Mutational series of a nanobody designed against a halobacterial polyketide cyclase/dehydrase

Target, a polyketide cyclase/dehydrase from Halobacteria: MATTTIEETHVSKVFVAADYRTVWEYITDPMNVPECYPNWTTSVAPEKRHYRGVGTRGDEFTMTPHLDEESGVVDFEIDAGSPVERPRSRLFAIDEHHCLLIHLAVRWEGVDDHGWQEHKRETDEDLGRMKRLVEIDS

Starting nanobody (VHH), numbered sequentially rather than by an antibody scheme: QLQLVESGGGLVQAGGSMRLSCAASGTIPNAAVGWHRQAPGKQRELVAKIRRKKPKYDDSVKGRFTISRDNTKNTVYLQMNSLKVEDTAVYYCAAIDRKGDLTIYWGQGTQVTVSS

Structure prediction before any mutation:
Amino acid sequence: MATTTIEETHVSKVFVAADYRTVWEYITDPMNVPECYPNWTTSVAPEKRHYRGVGTRGDEFTMTPHLDEESGVVDFEIDAGSPVERPRSRLFAIDEHHCLLIHLAVRWEGVDDHGWQEHKRETDEDLGRMKRLVEIDS
Amino acid sequence: QLQLVESGGGLVQAGGSMRLSCAASGTIPNAAVGWHRQAPGKQRELVAKIRRKKPKYDDSVKGRFTISRDNTKNTVYLQMNSLKVEDTAVYYCAAIDRKGDLTIYWGQGTQVTVSS
């Protein structure tokens, strides 16, 4: 079992120059995942109770949103077998035209130090990309 | 490289109609495409855009302009009705492959002149 320390977590964060509803509607739509994470996800399609995704290596997964607009909770449950992952994001209104988006990463079992460092970098880049995509539409 | 070519501009009397076309040199599934315009002495500004069948318009053109997309021809259209003198500008087609590096591809522009 991996240790549970501060070094086992990483918080990515960006300011997004757009109003809360605009950012919320963008980041909570799983159909936007392939453009936000082009190195991880090739496609997403809706199904009755979740979304079916195809990764860039051809692997299939399901994605289930767990959302709370009032509290800014944006959790996507990812099931590609075991274990089931649940990336955690939070959206905060800063003012009428700015939001803070944060994402918590927790190191998983079996990832080596190199893989964990890469994941942290990739998560920061993913949020940066998401910020740019939302702001282009604004 | 994606290339965009606008056509359909010219001179039209106020109250008239005109349709602009923007032909793309290749397929961009899920690309965001739009029209911008630049009037003399002003900055280039968004007129209309469309992503996945969802159009969005600048307030100054709502109800008069319609953006549409024909994916079989890789072409985007801007139907402009009830034209006003203040619509006079160079109109530019723009596209972004939102799964790529987010570079904006611009056409060369087509002049639209609305005479009173």

All structures and binding effects described here are computed predictions, not measurements.

Mutant 1. The nanobody receives serine in place of Pro29 in CDR1, and leucine in place of Arg98 and histidine in place of Lys99 in CDR3. Against the starting design, its parent, this mutant ranks lower for predicted binding. Pro29 has no stable contact, but Arg98 forms salt bridges with target Glu35 and Asp137, and Lys99 hydrogen-bonds to the backbone of target Thr42. The mutant cannot be placed reliably on the target. Losing two positive charges beside acidic residues may be responsible, although the three mutations are not separated here.

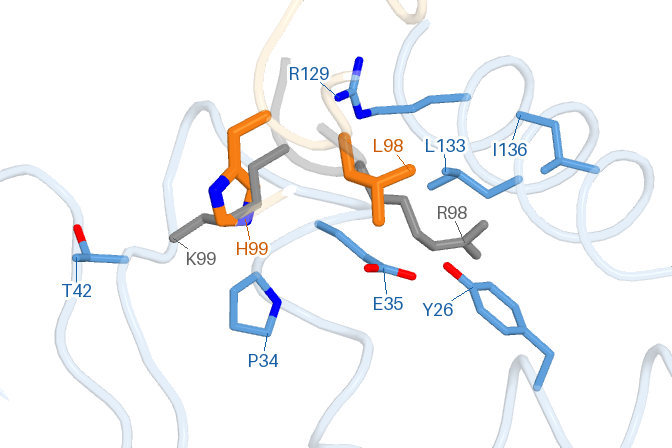
Leucine in place of Arg98 and histidine in place of Lys99 near target Glu35, Thr42 and Leu133, with old side chains gray, new ones orange and target residues blue. The close-ups each come from a single predicted structure, whose polar contacts are dashed; the text counts only contacts that most of the models share.

Mutant 2. Methionine in place of Ala32, in CDR1, appears about neutral for predicted binding. Alanine makes no lasting contact, whereas the longer methionine reaches target Ile136, and nanobody Lys56 gains a hydrogen bond to the backbone of target Asp137. These additions bring no clear advantage, and the parent is retained.

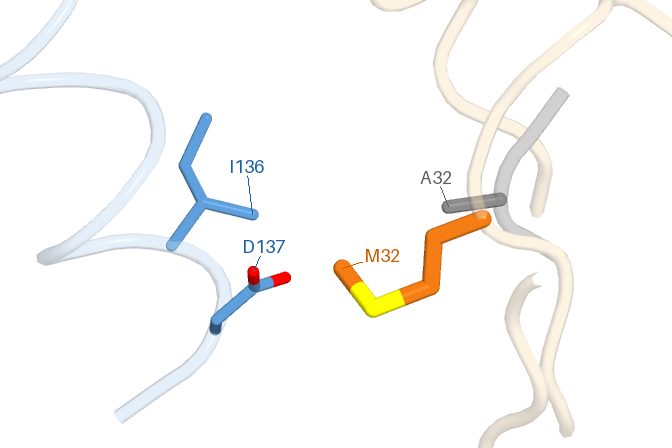
Methionine in place of Ala32, with target Ile136 and Asp137.

Mutant 3. Modeling suggests that proline in place of Ile96, in CDR3, loosens binding relative to the parent. Isoleucine rests against Ile136 on a target helix, and no dependable pose emerges with proline. The mutation probably sacrifices this hydrophobic contact and may also distort the loop backbone.

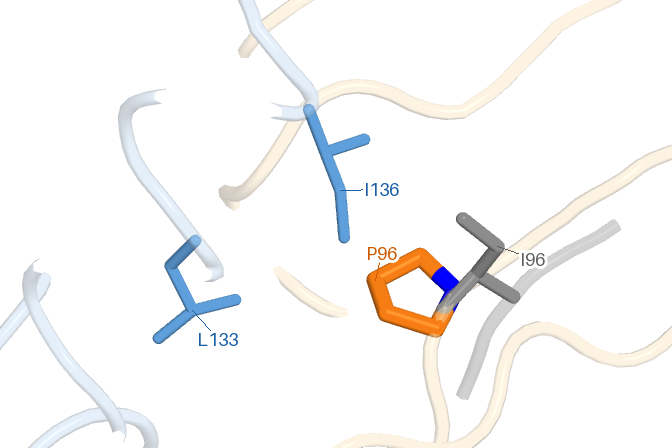
Proline in place of Ile96, with target Leu133 and Ile136.

Mutant 4. Compared with the parent, the mutant with glycine in place of Arg51, in CDR2, ranks lower for predicted binding. The arginine hydrogen-bonds to target Asn32 and pairs with the negative charge of target Glu35. Glycine has no side chain to do either, which plausibly explains why the mutant's position on the target is uncertain.

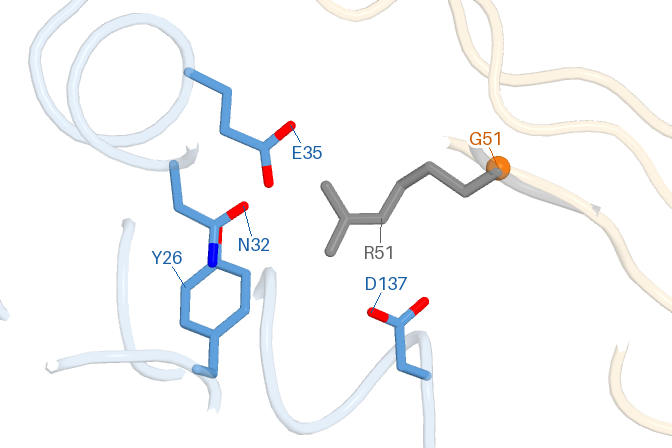
Glycine in place of Arg51, superimposed on the parent's pose, with target Asn32, Glu35 and Asp137.

Mutant 5. Leucine in place of Gly100, in CDR3, appears to hurt predicted binding. In the parent, the glycine backbone hydrogen-bonds to target Arg129, while the mutant has no well-defined binding mode. This close approach may depend on the small size of glycine or on backbone angles that leucine disfavors.

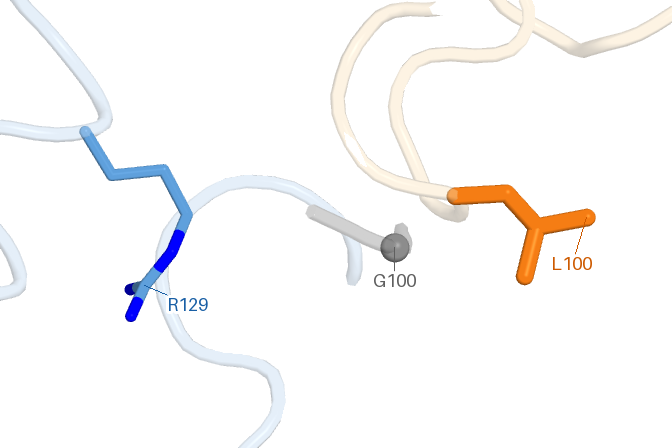
Leucine in place of Gly100, with target Arg129.

Mutant 6. The modeled complex suggests that arginine in place of Lys99 tightens binding greatly. Lysine lies against target Pro34 and Glu35, with hydrogen bonds to the backbone of target Thr42 and, through its own backbone, to target Arg129. Arginine keeps the packing, extends it to target Pro38, and hydrogen-bonds instead to the target backbone at Pro34, Pro38 and Thr41. Its guanidinium group can donate hydrogen bonds in several directions, which likely suits the carbonyls where this target helix gives way to a loop. This mutant becomes the parent.

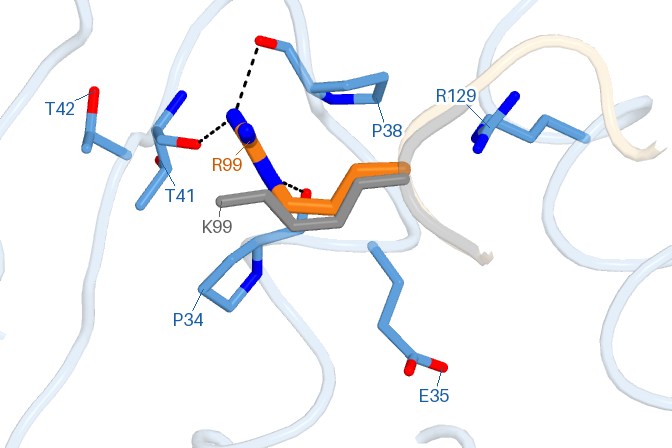
Arginine in place of Lys99, with target Pro34, Glu35, Pro38, Thr41 and Thr42.

Mutant 7. Benchmarked against the new parent, the mutant with leucine in place of Arg98 ranks far lower for predicted binding. Arg98 packs against target Glu35 and Leu133 and forms salt bridges with target Glu35 and Asp137. Leucine cannot supply those bridges, and no reliable complex is obtained, suggesting that nothing in this parent makes up for their loss.

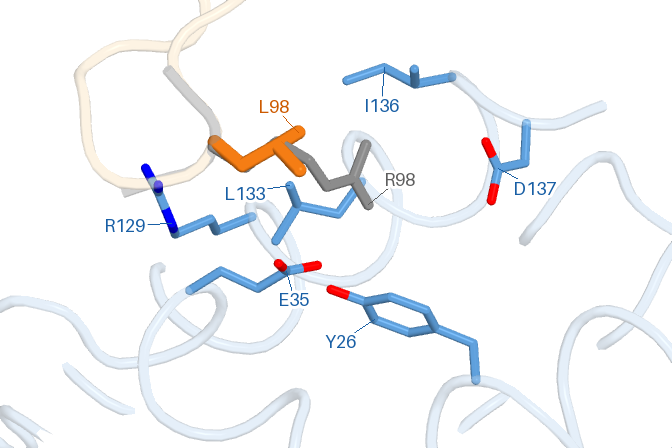
Leucine in place of Arg98, with target Glu35, Leu133 and Asp137.

Mutant 8. Methionine in place of Ala32, leucine in place of Arg98 and glutamate in place of Ile104 together appear to help predicted binding. Met32 meets target Ile136 and Asp137, where alanine has no stable contact. Leu98 lacks the salt bridges but preserves the packing against target Glu35 and Leu133 and the backbone hydrogen bond to target Arg129. Position 104, in CDR3, has no persistent contact before or after. Elsewhere, nanobody Lys49 gains hydrogen bonds to the target backbone at Ile136 and Ser138, and nanobody Arg51 gains a salt bridge with target Asp137, perhaps taking over part of the role of Arg98. Met32 alone is about neutral in mutant 2, Leu98 alone is strongly unfavorable in mutant 7, and Glu104 is not isolated, so the gain can be assigned only to the combination. All three mutations pass into the new parent.

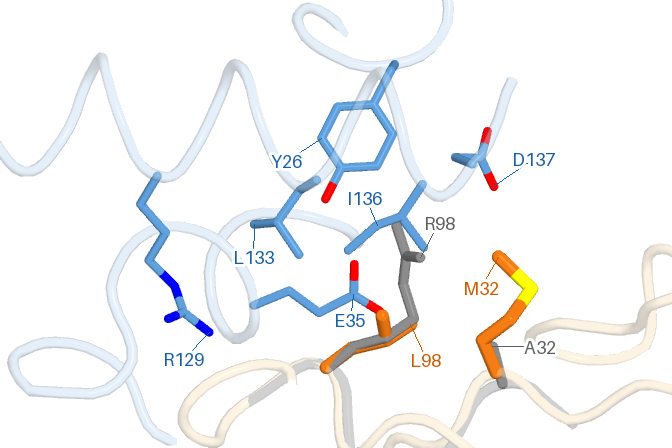
Leucine in place of Arg98 and methionine in place of Ala32, with target Glu35, Leu133, Ile136 and Asp137.

Mutant 9. Modeling suggests that methionine in place of Val33, in CDR1, loosens binding greatly. Valine does not consistently touch the target, and the mutant cannot be positioned with confidence, so contacts do not explain the result. A longer side chain might disturb the nanobody's own packing.

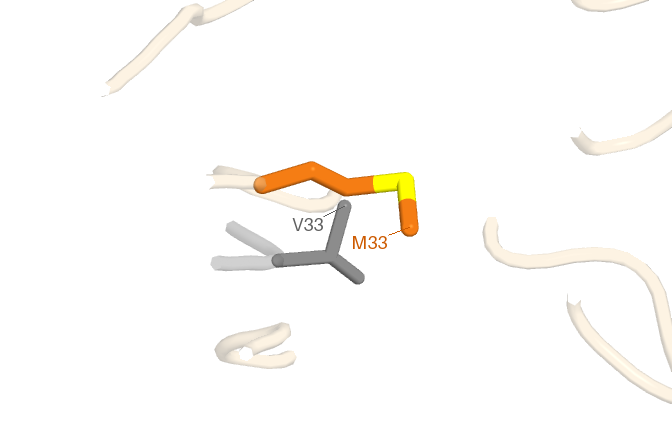
Methionine in place of Val33, with no target residue close enough to be shown.

Mutant 10. Relative to the parent, the mutant with glutamate in place of Asp101, in CDR3, ranks far lower for predicted binding. Aspartate only grazes target Arg132, and glutamate keeps its charge, yet no convincing pose results. So marginal a contact hardly accounts for the loss, which may instead reflect an altered loop shape.

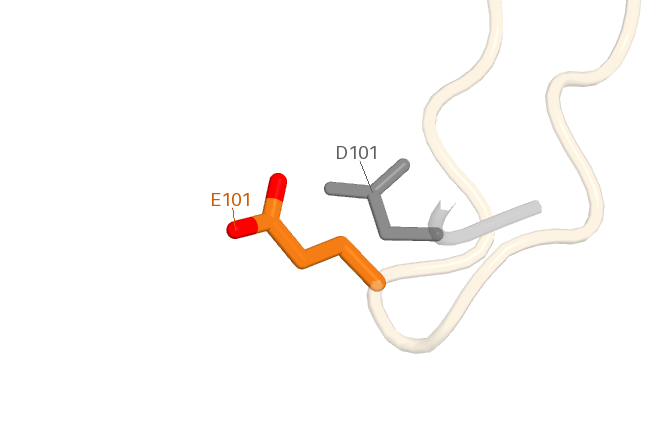
Glutamate in place of Asp101, with no target residue within drawing range.

Mutant 11. Leucine in place of Met32, methionine in place of Val33 and phenylalanine in place of Arg99 together appear to hurt predicted binding severely. The mutant's contacts cannot be assigned reliably. Phenylalanine cannot reproduce the hydrogen bonds from the Arg99 side chain to the target backbone, and branched leucine may fit target Ile136 and Asp137 differently from methionine. Met33 is already very unfavorable alone, however, so the cost of the other two remains unknown.

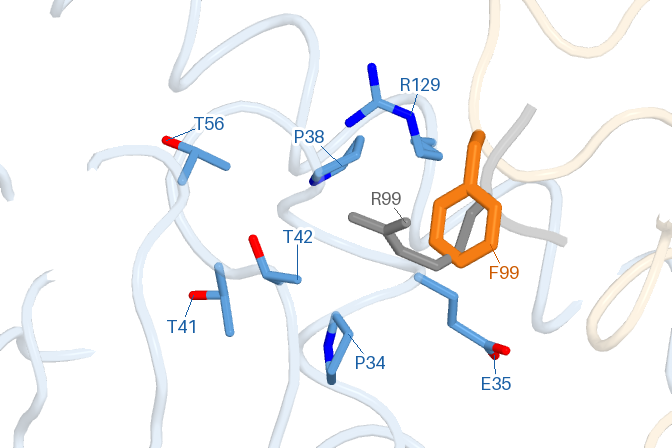
Phenylalanine in place of Arg99, with target Pro34, Glu35, Pro38 and Thr41.

Mutant 12. The calculations suggest that tyrosine in place of Arg99 loosens binding greatly. Arginine engages the target backbone at Pro34, Pro38 and Thr41, whereas the tyrosine mutant finds no trustworthy placement. A rigid, uncharged ring with one hydroxyl is probably a poor substitute for a flexible, positively charged donor at this site.

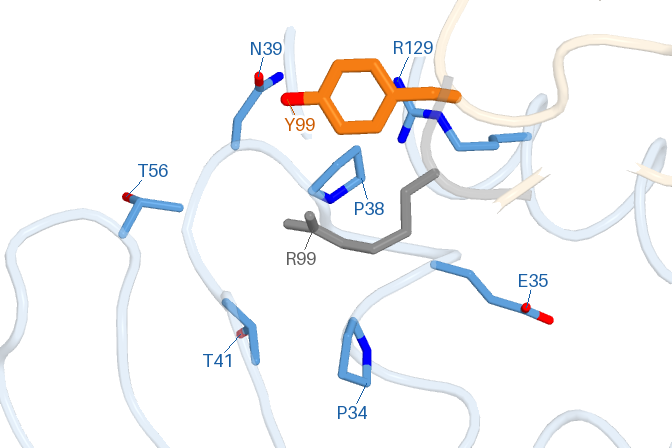
Tyrosine in place of Arg99, with target Pro34, Glu35, Pro38 and Thr41.

Mutant 13. Set against the parent, the mutant with aspartate in place of Lys53, in CDR2, ranks higher for predicted binding. Neither residue makes a sustained contact with the target, so the interface offers no direct explanation. One possibility is that a negative charge steadies a loop crowded with basic residues, including nanobody Arg51 and Arg52. This mutant becomes the parent.

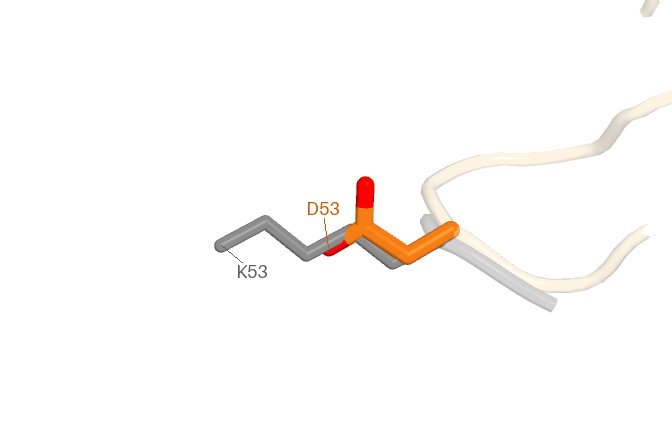
Aspartate in place of Lys53, with no target residue near enough to appear.

Mutant 14. Glutamine in place of Leu102, in CDR3, appears to weaken predicted binding sharply. Leucine sits against Arg132, Leu133 and Ile136 along one face of a target helix, and the mutant's binding mode is unresolved. A polar amide is likely ill suited to this largely hydrophobic patch.

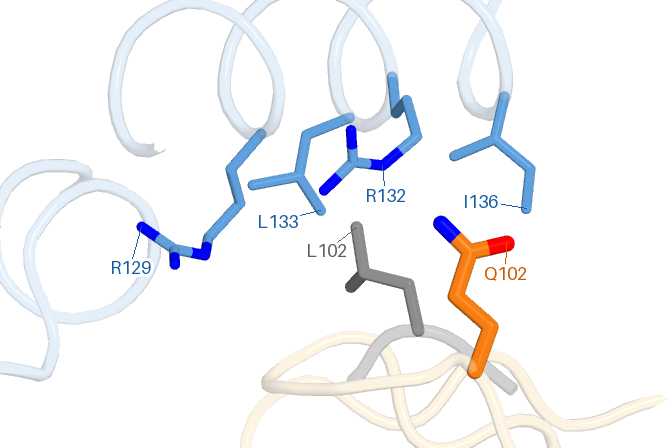
Glutamine in place of Leu102, with target Arg129, Arg132, Leu133 and Ile136.

Mutant 15. Modeling suggests that aspartate in place of Lys49, methionine in place of Arg51 and serine in place of Arg99 together loosen binding greatly. In the parent, Lys49 hydrogen-bonds to the target backbone from Ile136 to Ser138, Arg51 pairs with target Glu35 and Asp137, and Arg99 engages the target backbone around Pro38. No reliable pose remains. Removing three positive charges and adding a negative one at an acidic surface is a plausible cause, though no single mutation can be blamed.

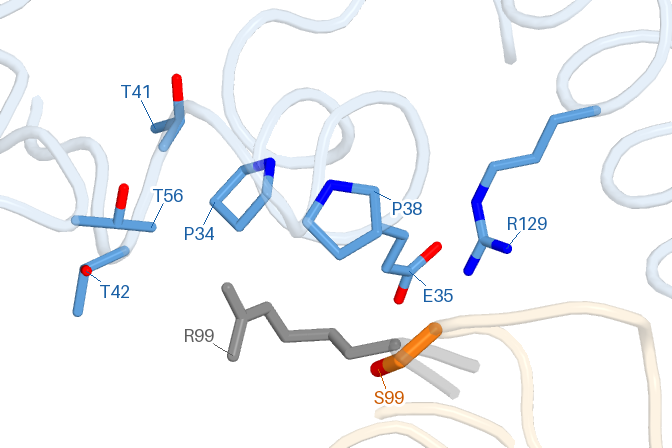
Serine in place of Arg99, superimposed on the parent's pose, with target Pro34, Glu35, Pro38 and Thr41.

Mutant 16. With glycine in place of Lys49, phenylalanine in place of Arg52 and serine in place of Gly100, the mutant ranks far below the parent for predicted binding. Arg52, in CDR2, lies against target Met31, hydrogen-bonds to its backbone and to target Asn32, and forms a salt bridge with target Glu35. Phenylalanine could preserve only the packing, glycine lacks the amine that Lys49 offers the target's C-terminal backbone, and serine may hinder the approach to target Arg129. The complex is poorly defined, and these effects cannot be separated.

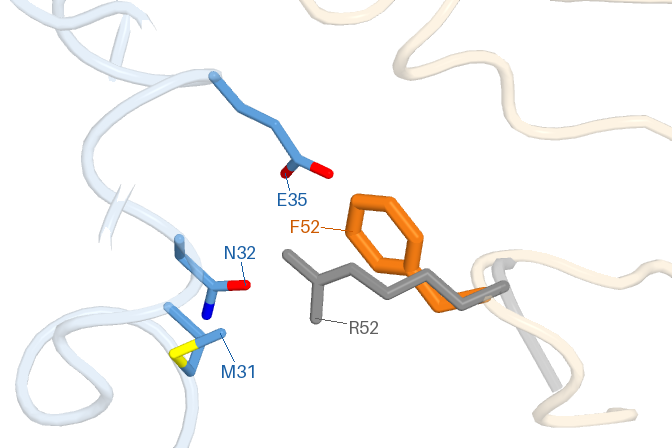
Phenylalanine in place of Arg52, superimposed on the parent's pose, with target Met31, Asn32 and Glu35.

The highest-ranked design is mutant 13, which differs from the start by Met32, Asp53, Leu98, Arg99 and Glu104. It ranks far above the starting nanobody for predicted binding, and its interface is modeled with moderate confidence.

Final sequence: QLQLVESGGGLVQAGGSMRLSCAASGTIPNAMVGWHRQAPGKQRELVAKIRRDKPKYDDSVKGRFTISRDNTKNTVYLQMNSLKVEDTAVYYCAAIDLRGDLTEYWGQGTQVTVSS

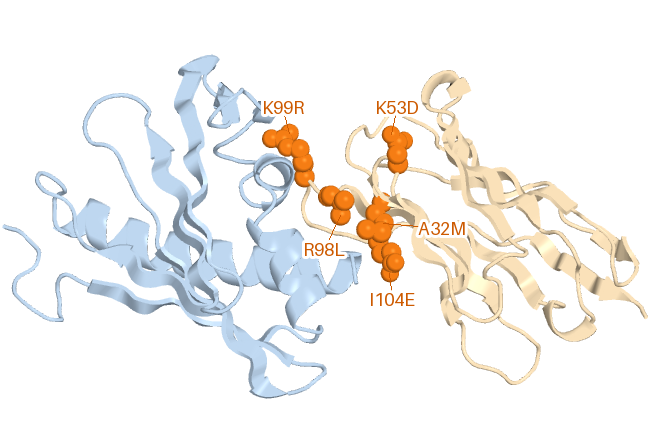
The whole final complex, with the target pale blue, the nanobody pale orange and side chains that differ from the start as orange spheres.

Against this target, the predictions favor basic side chains alongside a compact hydrophobic patch. Nanobody position 99 does best with arginine, rather than lysine or tyrosine, to reach the target backbone at Pro34, Pro38 and Thr41. In CDR2, Arg51 and Arg52 engage target Asn32 and Glu35, while Lys49 and Lys56 hold the target's C-terminal end around Asp137. Nonpolar Met32, Ile96, Leu98 and Leu102 of the nanobody cover target Leu133 and Ile136, and glycine at position 100 brings the backbone up to target Arg129. Leucine at position 98 is favored only in the company of Met32 and Glu104; without them, arginine ranks much higher.

The predictions disfavor stripping the contacting basic residues without compensation, and placing proline at nanobody position 96, a bulky residue at 100 or a polar one at 102. Nanobody positions with little or no target contact also matter: valine is preferred to methionine at 33, aspartate to lysine at 53, and aspartate to glutamate at 101.